# Fitting a nanobody to an acidic helical surface of DinB

A protein surface rich in carboxylates is comfortable in water, and a binder that covers it must replace the hydrogen bonds it takes away. This site on the bacterial damage-inducible protein DinB poses that problem, with acidic and other polar side chains set among small or nonpolar residues on helices. All structures and binding effects described here are model predictions, not experimental findings.

Target sequence: MALGTALAGELNHEAAGTRKLLSRIPEDKLDWKPHDKSMPLGRLACHVAELPQWVKLILEQDAFNMVPGAFNRLKAATTEELLQQFDERIQEAADMLSETADERFQTKWSFVKNGVAAYELPRKIAVRQMVMNHIVHHRAQLTVYLRLLNVPVPGLYGPSADEQ

Starting nanobody: EVQLVESGGGVVQPGGSLRLSCAASGFTSSPGVMYWYRQAAGIERELIARIYSTGSTNYVDSVKGRFTISRDNSENTMYLQMNSLRAEDTGLYYCAAKDRFTIFTPPKVYWGQGTLVTVSS

Predicted complex (target, then binder):
């Protein structure tokens, strides 16, 4: 199986669980945060939803220069807007992964911050770290946020305490 | 049944412009990716432009800056605006579309019949 096909399949499979979690975000609590140093709930939810956008930035150029305004941040005031934008980004990311030959994933991609090189990775590793693993990392934080806000947490890889 | 129908081909002088259209029907939802291919006489069909459902595009170098691909997902229609046409742009132009990726079935690619573009003095 081509690597891009496998990653697209994984991304789509994981998206179902992520979407279920995003659907539970209480719209009246978007500014809530568990600590002064934590992201507010709404910002964390948007951050999870926007991560698939990195697929395009990794696959279609040799470097991404993070300067103010360079990254198209997801903005959503309602759960419906959040889910629609998430679905669009997932679909594009999966299509782009499935269109990409194995050779492309073996080449190097650079992250540059304000014109200064920060790091370089093989594209397959960049996709793994910045998209696949990153989504799982942050959505796990969302489950804790939901629990602290007394919102039922959906099962992801098995039932949750709320699914008995 | 899925069908793709190209239109807008014709004869044009060098430096001229044409706009091709591809009407897609029979899809349950918008295709994930749509393509323009071209085939000159005696040459293999080549991809010249690609557009994803979100509007993201890719072009081959020979058409970059002269051709613009776009799509209207509500009408399932794709366009190719061709400017600054050259003799080497002469050929059959094919529309193609690919189903949205799923993990259960390989996505199928559908082809149109082609529309002829002739660039000559």
């Amino acid at each position: 199986m081509a690597l891009g096909t496998a990653l697209a399949g994984e991304l789509n499979h994981e998206a179902a669980g992520t979407r279920k979690l995003l659907s539970r975000i209480p719209e009246d609590k978007l500014d809530w945060k568990p600590h002064d140093k934590s992201m507010p709930l709404g910002r964390l939810a948007c951050h999870v939803a926007e991560l698939p956008q990195w697929v395009k930035l990794i696959l279609e150029q040799d470097a991404f220069n993070m300067v103010p305004g360079a990254f198209n941040r997801l903005k959503a005031a309602t759960t419906e807007e959040l889910l629609q934008q998430f679905d669009e980004r997932i679909q594009e990311a999966a299509d782009m992964l499935s269109e990409t030959a194995d050779e492309r994933f073996q080449t190097k991609w650079s992250f540059v911050k304000n014109g200064v090189a920060a790091y370089e990775l093989p594209r397959k590793i960049a996709v793994r770290q910045m998209v696949m693993n990153h989504i799982v990392h942050h959505r796990a934080q969302l489950t804790v946020y939901l629990r602290l806000l007394n919102v039922p947490v959906p099962g992801l890889y098995g039932p949750s305490a709320d699914e008995q | 049944e899925v069908q793709l129908v190209e239109s807008g081909g014709g004869v044009v002088q060098p430096g001229g412009s044409l706009r091709l259209s591809c009407a897609a029907s029979g899809f349950t939802s918008s295709p994930g990716v749509m393509y323009w291919y071209r085939q000159a006489a005696g040459i293999e069909r080549e991809l010249i432009a690609r557009i994803y459902s979100t509007g993201s595009t890719n072009y081959v170098d020979s058409v970059k800056g002269r051709f613009t691909i776009s799509r209207d997902n509500s009408e399932n229609t794709m366009y190719l605006q061709m400017n600054s046409l050259r003799a080497e742009d002469t050929g059959l132009y094919y529309c193609a579309a690919k189903d949205r990726f799923t993990i259960f079935t390989p996505p199928k690619v559908y082809w149109g019949q082609g529309t002829l573009v002739t660039v000559s003095s």

Numbering is sequential along each chain, with no antibody scheme applied.

The starting nanobody, our first lead, uses all its binding loops. Y35 in CDR1, R50 and Y52 in CDR2, and K98 in CDR3 converge on target E99. Binder T54 and S56 hydrogen-bond to target E92, while binder F101 lies against target T5, A8, G9 and S98.

## Design 1: S53→I

All told, the S53→I variant is predicted to bind about as well as the current lead. In CDR2, serine only grazes target Q91, whereas isoleucine packs against it. Binder T54 gains contact with target E88, but binder F101 loses its backbone hydrogen bond to target D95. These changes may cancel, and serine stays.

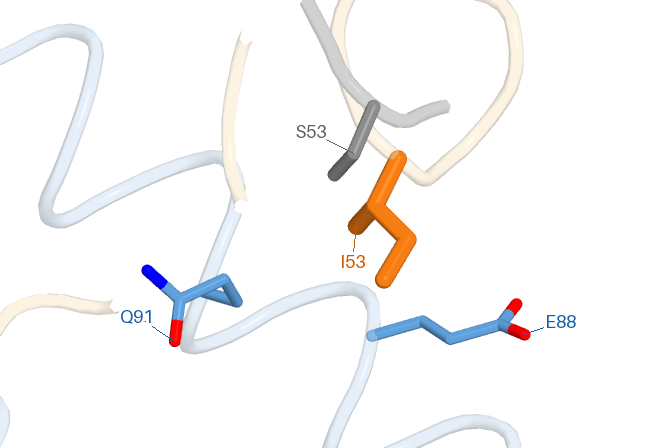
S53→I near target E88 and Q91, with the old side chain gray, the new one orange and target residues blue. Only one of the repeated predictions is pictured each time, with dashes for its possible hydrogen bonds; some don't hold up in repeat predictions, and the text doesn't count them.

## Design 2: T54→S and F101→Y

Our model suggests that T54→S with F101→Y severely hinders recognition of the target. No reliable pose emerges. Serine removes a methyl group beside target E92, and tyrosine adds a hydroxyl to a ring lying close against the helices. Either could be costly, and neither is kept.

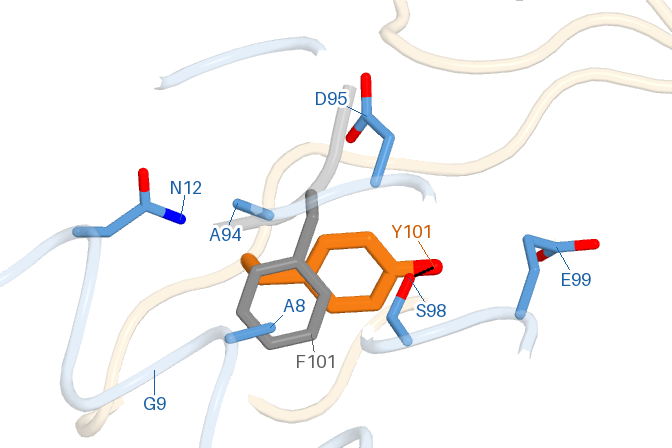
F101→Y near target A8, G9, N12, D95 and S98.

## Design 3: T57→A and K98→R

Here is the call for T57→A with K98→R: predicted binding is up. Binder position 57 makes no lasting contact before or after. Arginine keeps lysine's salt bridge to target E99, adds another to target D95 and hydrogen-bonds to target S98. Its broad guanidinium group can serve several partners at once, which plausibly explains the gain, although alanine may contribute. Both substitutions enter the current lead.

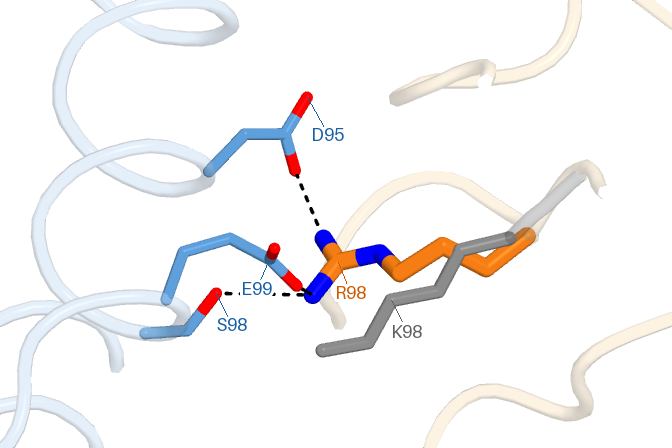
K98→R beside target D95, S98 and E99.

## Design 4: I103→E

The I103→E variant looks, in the model, like a better binder than the current lead. Isoleucine rests on target G9, which glutamate scarcely reaches, but neighbouring binder F104 now settles onto target M1 and G9. The benefit may therefore come from how CDR3 sits. E103 is carried forward.

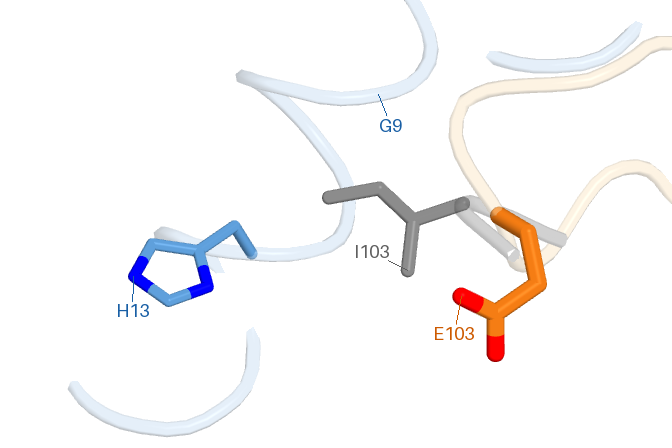
I103→E near target G9 and H13.

## Design 5: Y52→Q, S56→N and E103→L

The variant with Y52→Q, S56→N and E103→L is expected to bind far more weakly. It cannot be placed with confidence. Glutamine removes the ring covering target D95, M96 and E99, asparagine alters a hydrogen-bonding partner of target K56 and E92, and leucine removes a peripheral charge. Their effects cannot be separated, and the lead stands.

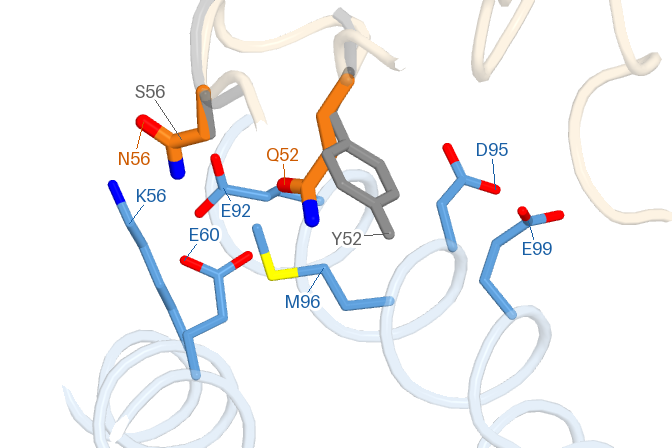
Y52→Q and S56→N laid onto the earlier pose, near target K56, E92, D95, M96 and E99.

## Design 6: S53→I

Our model suggests that S53→I greatly hinders recognition in the current lead. Here serine hydrogen-bonds to target Q91, so isoleucine trades a polar bond for packing. Binder R50 and Y52 also stop packing against target E99. These losses may explain why a previously neutral substitution is now rejected.

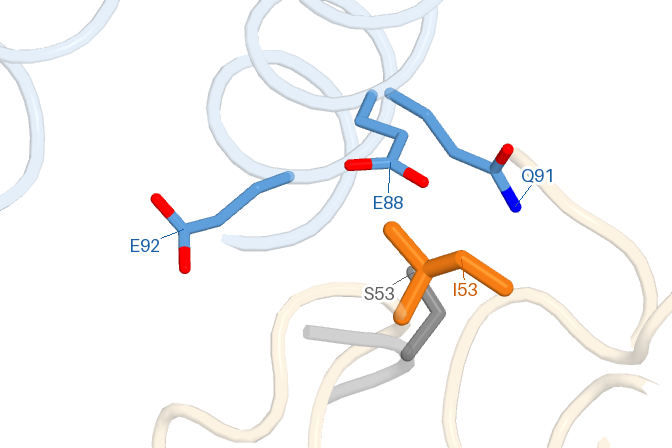
S53→I beside target E88, Q91 and E92.

## Design 7: D99→E, E103→I and F104→Y

For D99→E, E103→I and F104→Y together, predicted binding is down. Isoleucine regains target G9, but tyrosine gives up phenylalanine's contacts with target M1, G9 and E10, and binder residue 99 no longer brushes target D95. Binder F101 gains packing against target N12 and A94, while binder R50 and Y52 again lose theirs against target E99, a possible shared cause with Design 6. Nothing is retained.

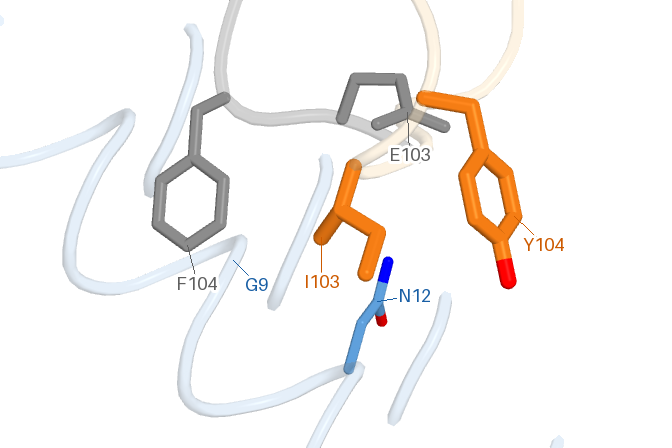
F104→Y and E103→I near target G9 and N12, with the old binder laid onto the new pose.

## Design 8: R50→N and Y52→H

The variant with R50→N and Y52→H is modelled as a much worse binder than the current lead. It finds no convincing pose and is dropped. Neutral asparagine cannot reproduce arginine's salt bridge to target E99, and histidine offers target D95, M96 and E99 a smaller ring. Either loss could be responsible.

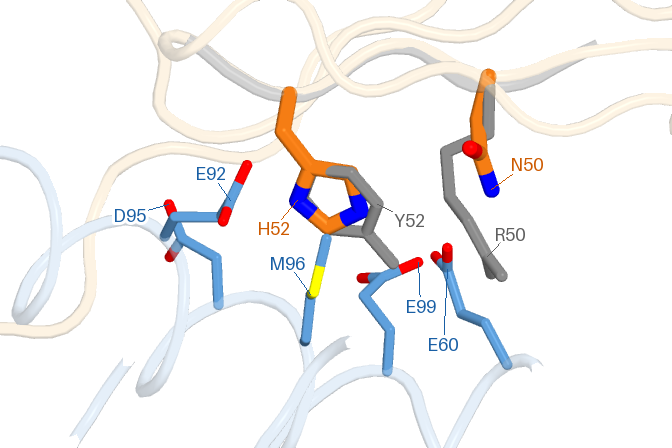
R50→N and Y52→H laid onto the earlier pose, near target D95, M96 and E99.

## Design 9: S53→L, F101→Q and F104→Q

All told, the S53→L, F101→Q and F104→Q variant is predicted to bind far more weakly. Its placement is uncertain. Leucine lacks the hydroxyl that bonds to target Q91, and flexible amides replace the CDR3 rings around target G9, probably sacrificing nonpolar packing. The lead is unchanged.

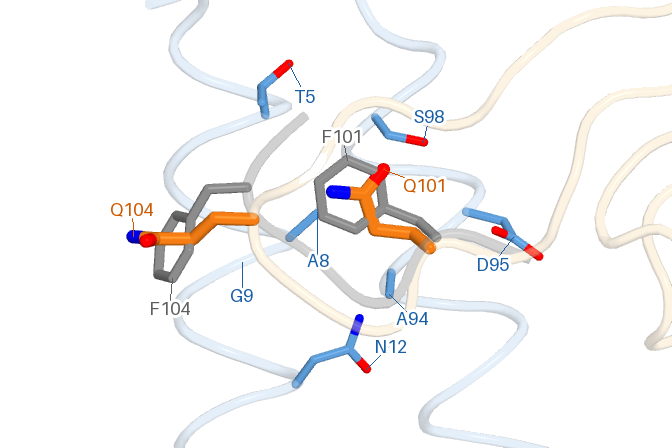
F101→Q and F104→Q laid onto the earlier pose, near target T5, A8, G9 and S98.

## Design 10: R98→K and E103→I

Our model suggests that R98→K with E103→I hinders recognition. Lysine holds target E99 but lets go of target D95 and S98. Isoleucine makes no stable contact, and binder F104 leaves target M1 and G9. This agrees with Designs 3 and 4, so R98 and E103 remain.

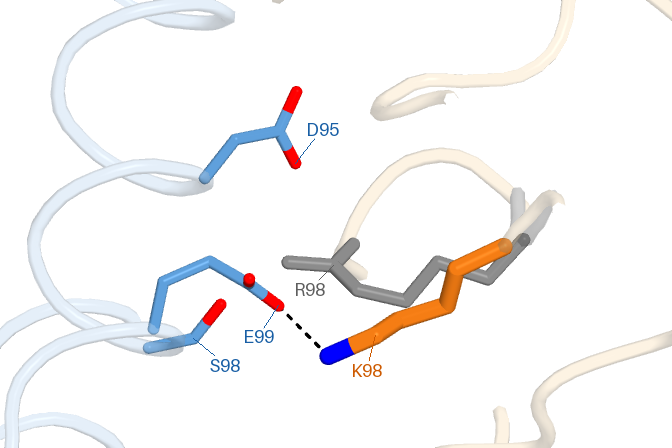
R98→K beside target D95, S98 and E99.

## Design 11: V109→I

Here is the call for V109→I: computed binding is down. Neither side chain at this CDR3 position steadily touches DinB. Yet binder R98 loses its salt bridge to target D95 and hydrogen bond to target S98, while binder F101 gains target A94. The extra bulk may shift the loop, and valine stays.

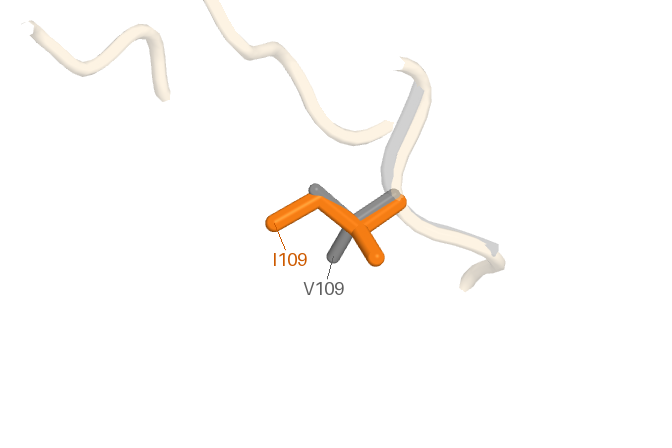
V109→I, with no target residue close enough to draw.

## Design 12: F101→P

The F101→P variant looks, by prediction, like a far worse binder than the current lead. Proline packs against target A8, A94, D95 and S98 but misses target T5 and G9. It has no amide hydrogen, and the backbone bond to target D95 disappears. Binder V33 also leaves that aspartate, binder R98 loses its salt bridge there, and binder N58 releases target E60, although binder Y52 gains a hydrogen bond to target E99. Since Design 1 tolerates losing the backbone bond, the wider disruption is the likelier cause. Phenylalanine is kept.

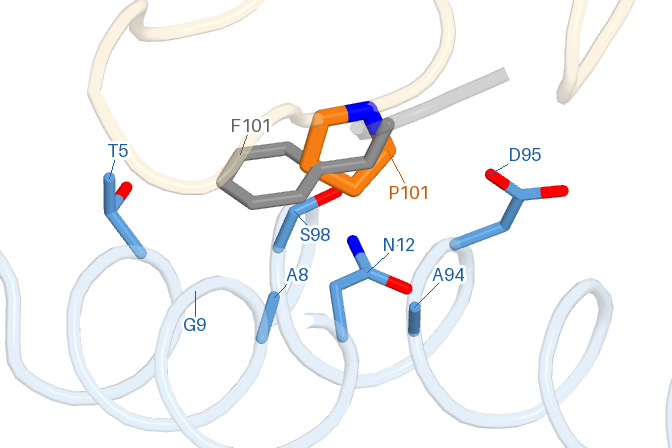
F101→P near target T5, A8, G9, N12 and D95.

## Design 13: S56→Q

The S56→Q variant is expected to bind much more weakly. No dependable pose results. Serine's compact hydroxyl bonds to both target K56 and E92, and glutamine, though also polar, is probably too long for that arrangement. Serine remains.

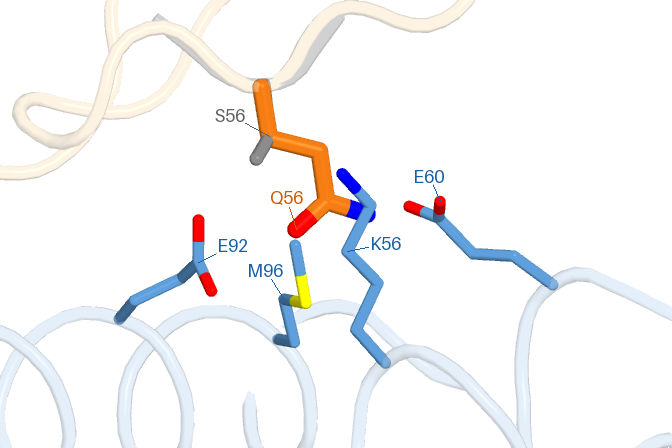
S56→Q laid onto the earlier pose, near target K56, E60, E92 and M96.

## Design 14: Y52→D and R98→Q

Our model suggests that Y52→D with R98→Q sharply hinders recognition. The complex has no trustworthy geometry. Aspartate puts negative charge where a ring meets target D95 and E99, while glutamine removes a positive charge that pairs with them. Repulsion and lost contacts are plausible causes, and the pair is discarded.

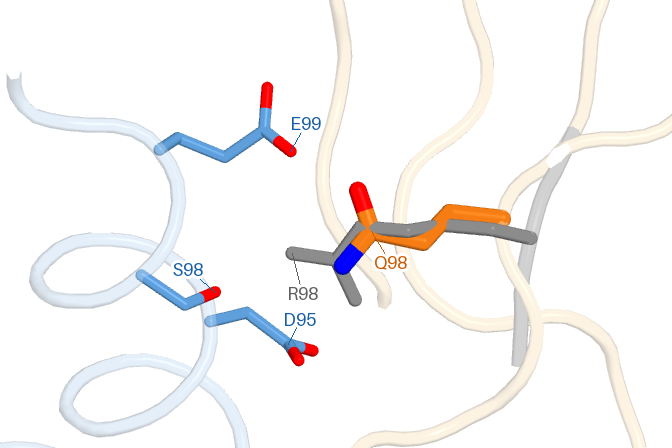
R98→Q laid onto the earlier pose, near target D95, S98 and E99.

## Design 15: S53→I, N58→D and F104→G

For S53→I, N58→D and F104→G together, predicted binding is up. Isoleucine exchanges the hydrogen bond to target Q91 for packing, and aspartate loses asparagine's bond to target E60. Glycine abandons target M1, G9 and E10 and only skims target T5. Meanwhile, binder T54 meets target E88, and binder T102 gains a backbone hydrogen bond to target N12. Glycine's flexibility may permit that bond, but the contacts do not fully explain the gain, and no substitution can take sole credit. All three are adopted.

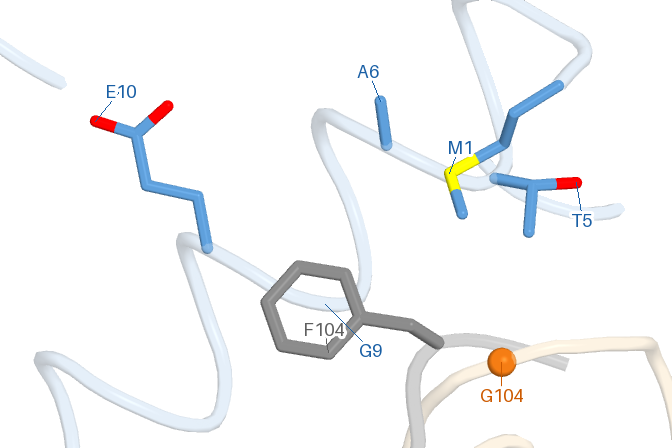
F104→G near target M1, T5, G9 and E10.

## The resulting nanobody

Design 15 is the best overall, combining S53→I, T57→A, N58→D, K98→R, I103→E and F104→G. Its interface is confidently modelled, and it is predicted to bind far better than the starting nanobody.

Final sequence: EVQLVESGGGVVQPGGSLRLSCAASGFTSSPGVMYWYRQAAGIERELIARIYITGSADYVDSVKGRFTISRDNSENTMYLQMNSLRAEDTGLYYCAARDRFTEGTPPKVYWGQGTLVTVSS

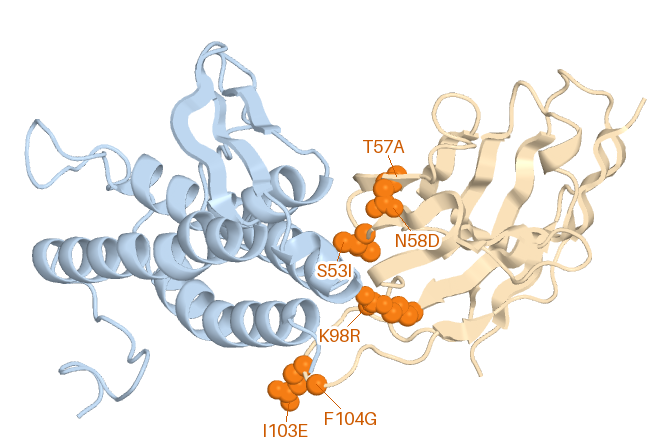
The final complex, with the target pale blue, the binder pale orange and side chains that differ from the start as orange spheres.

## What this target asks of a binder

Around target D95 and E99, the predictions favor positive charge supported by aromatic packing: arginine at binder positions 50 and 98 and tyrosine at 52, alongside the unvaried V33 and Y35. Near target E92 they favor the small hydroxyl side chains of binder T54 and S56. Against target T5, A8 and S98 they favor phenylalanine at 101, with backbone hydrogen bonds linking CDR3 to target N12.

Other binder positions depend more on context. Glutamate is preferred to isoleucine at 103 despite little contact, the ring at 104 is dispensable in at least one combination, and isoleucine at 53 appears in neutral, poorer and improved designs.

The predictions argue against proline at 101, glutamine at 56 and isoleucine at 109, and against combinations that strip aromatic rings or positive charge from the binder where it faces target D95 and E99.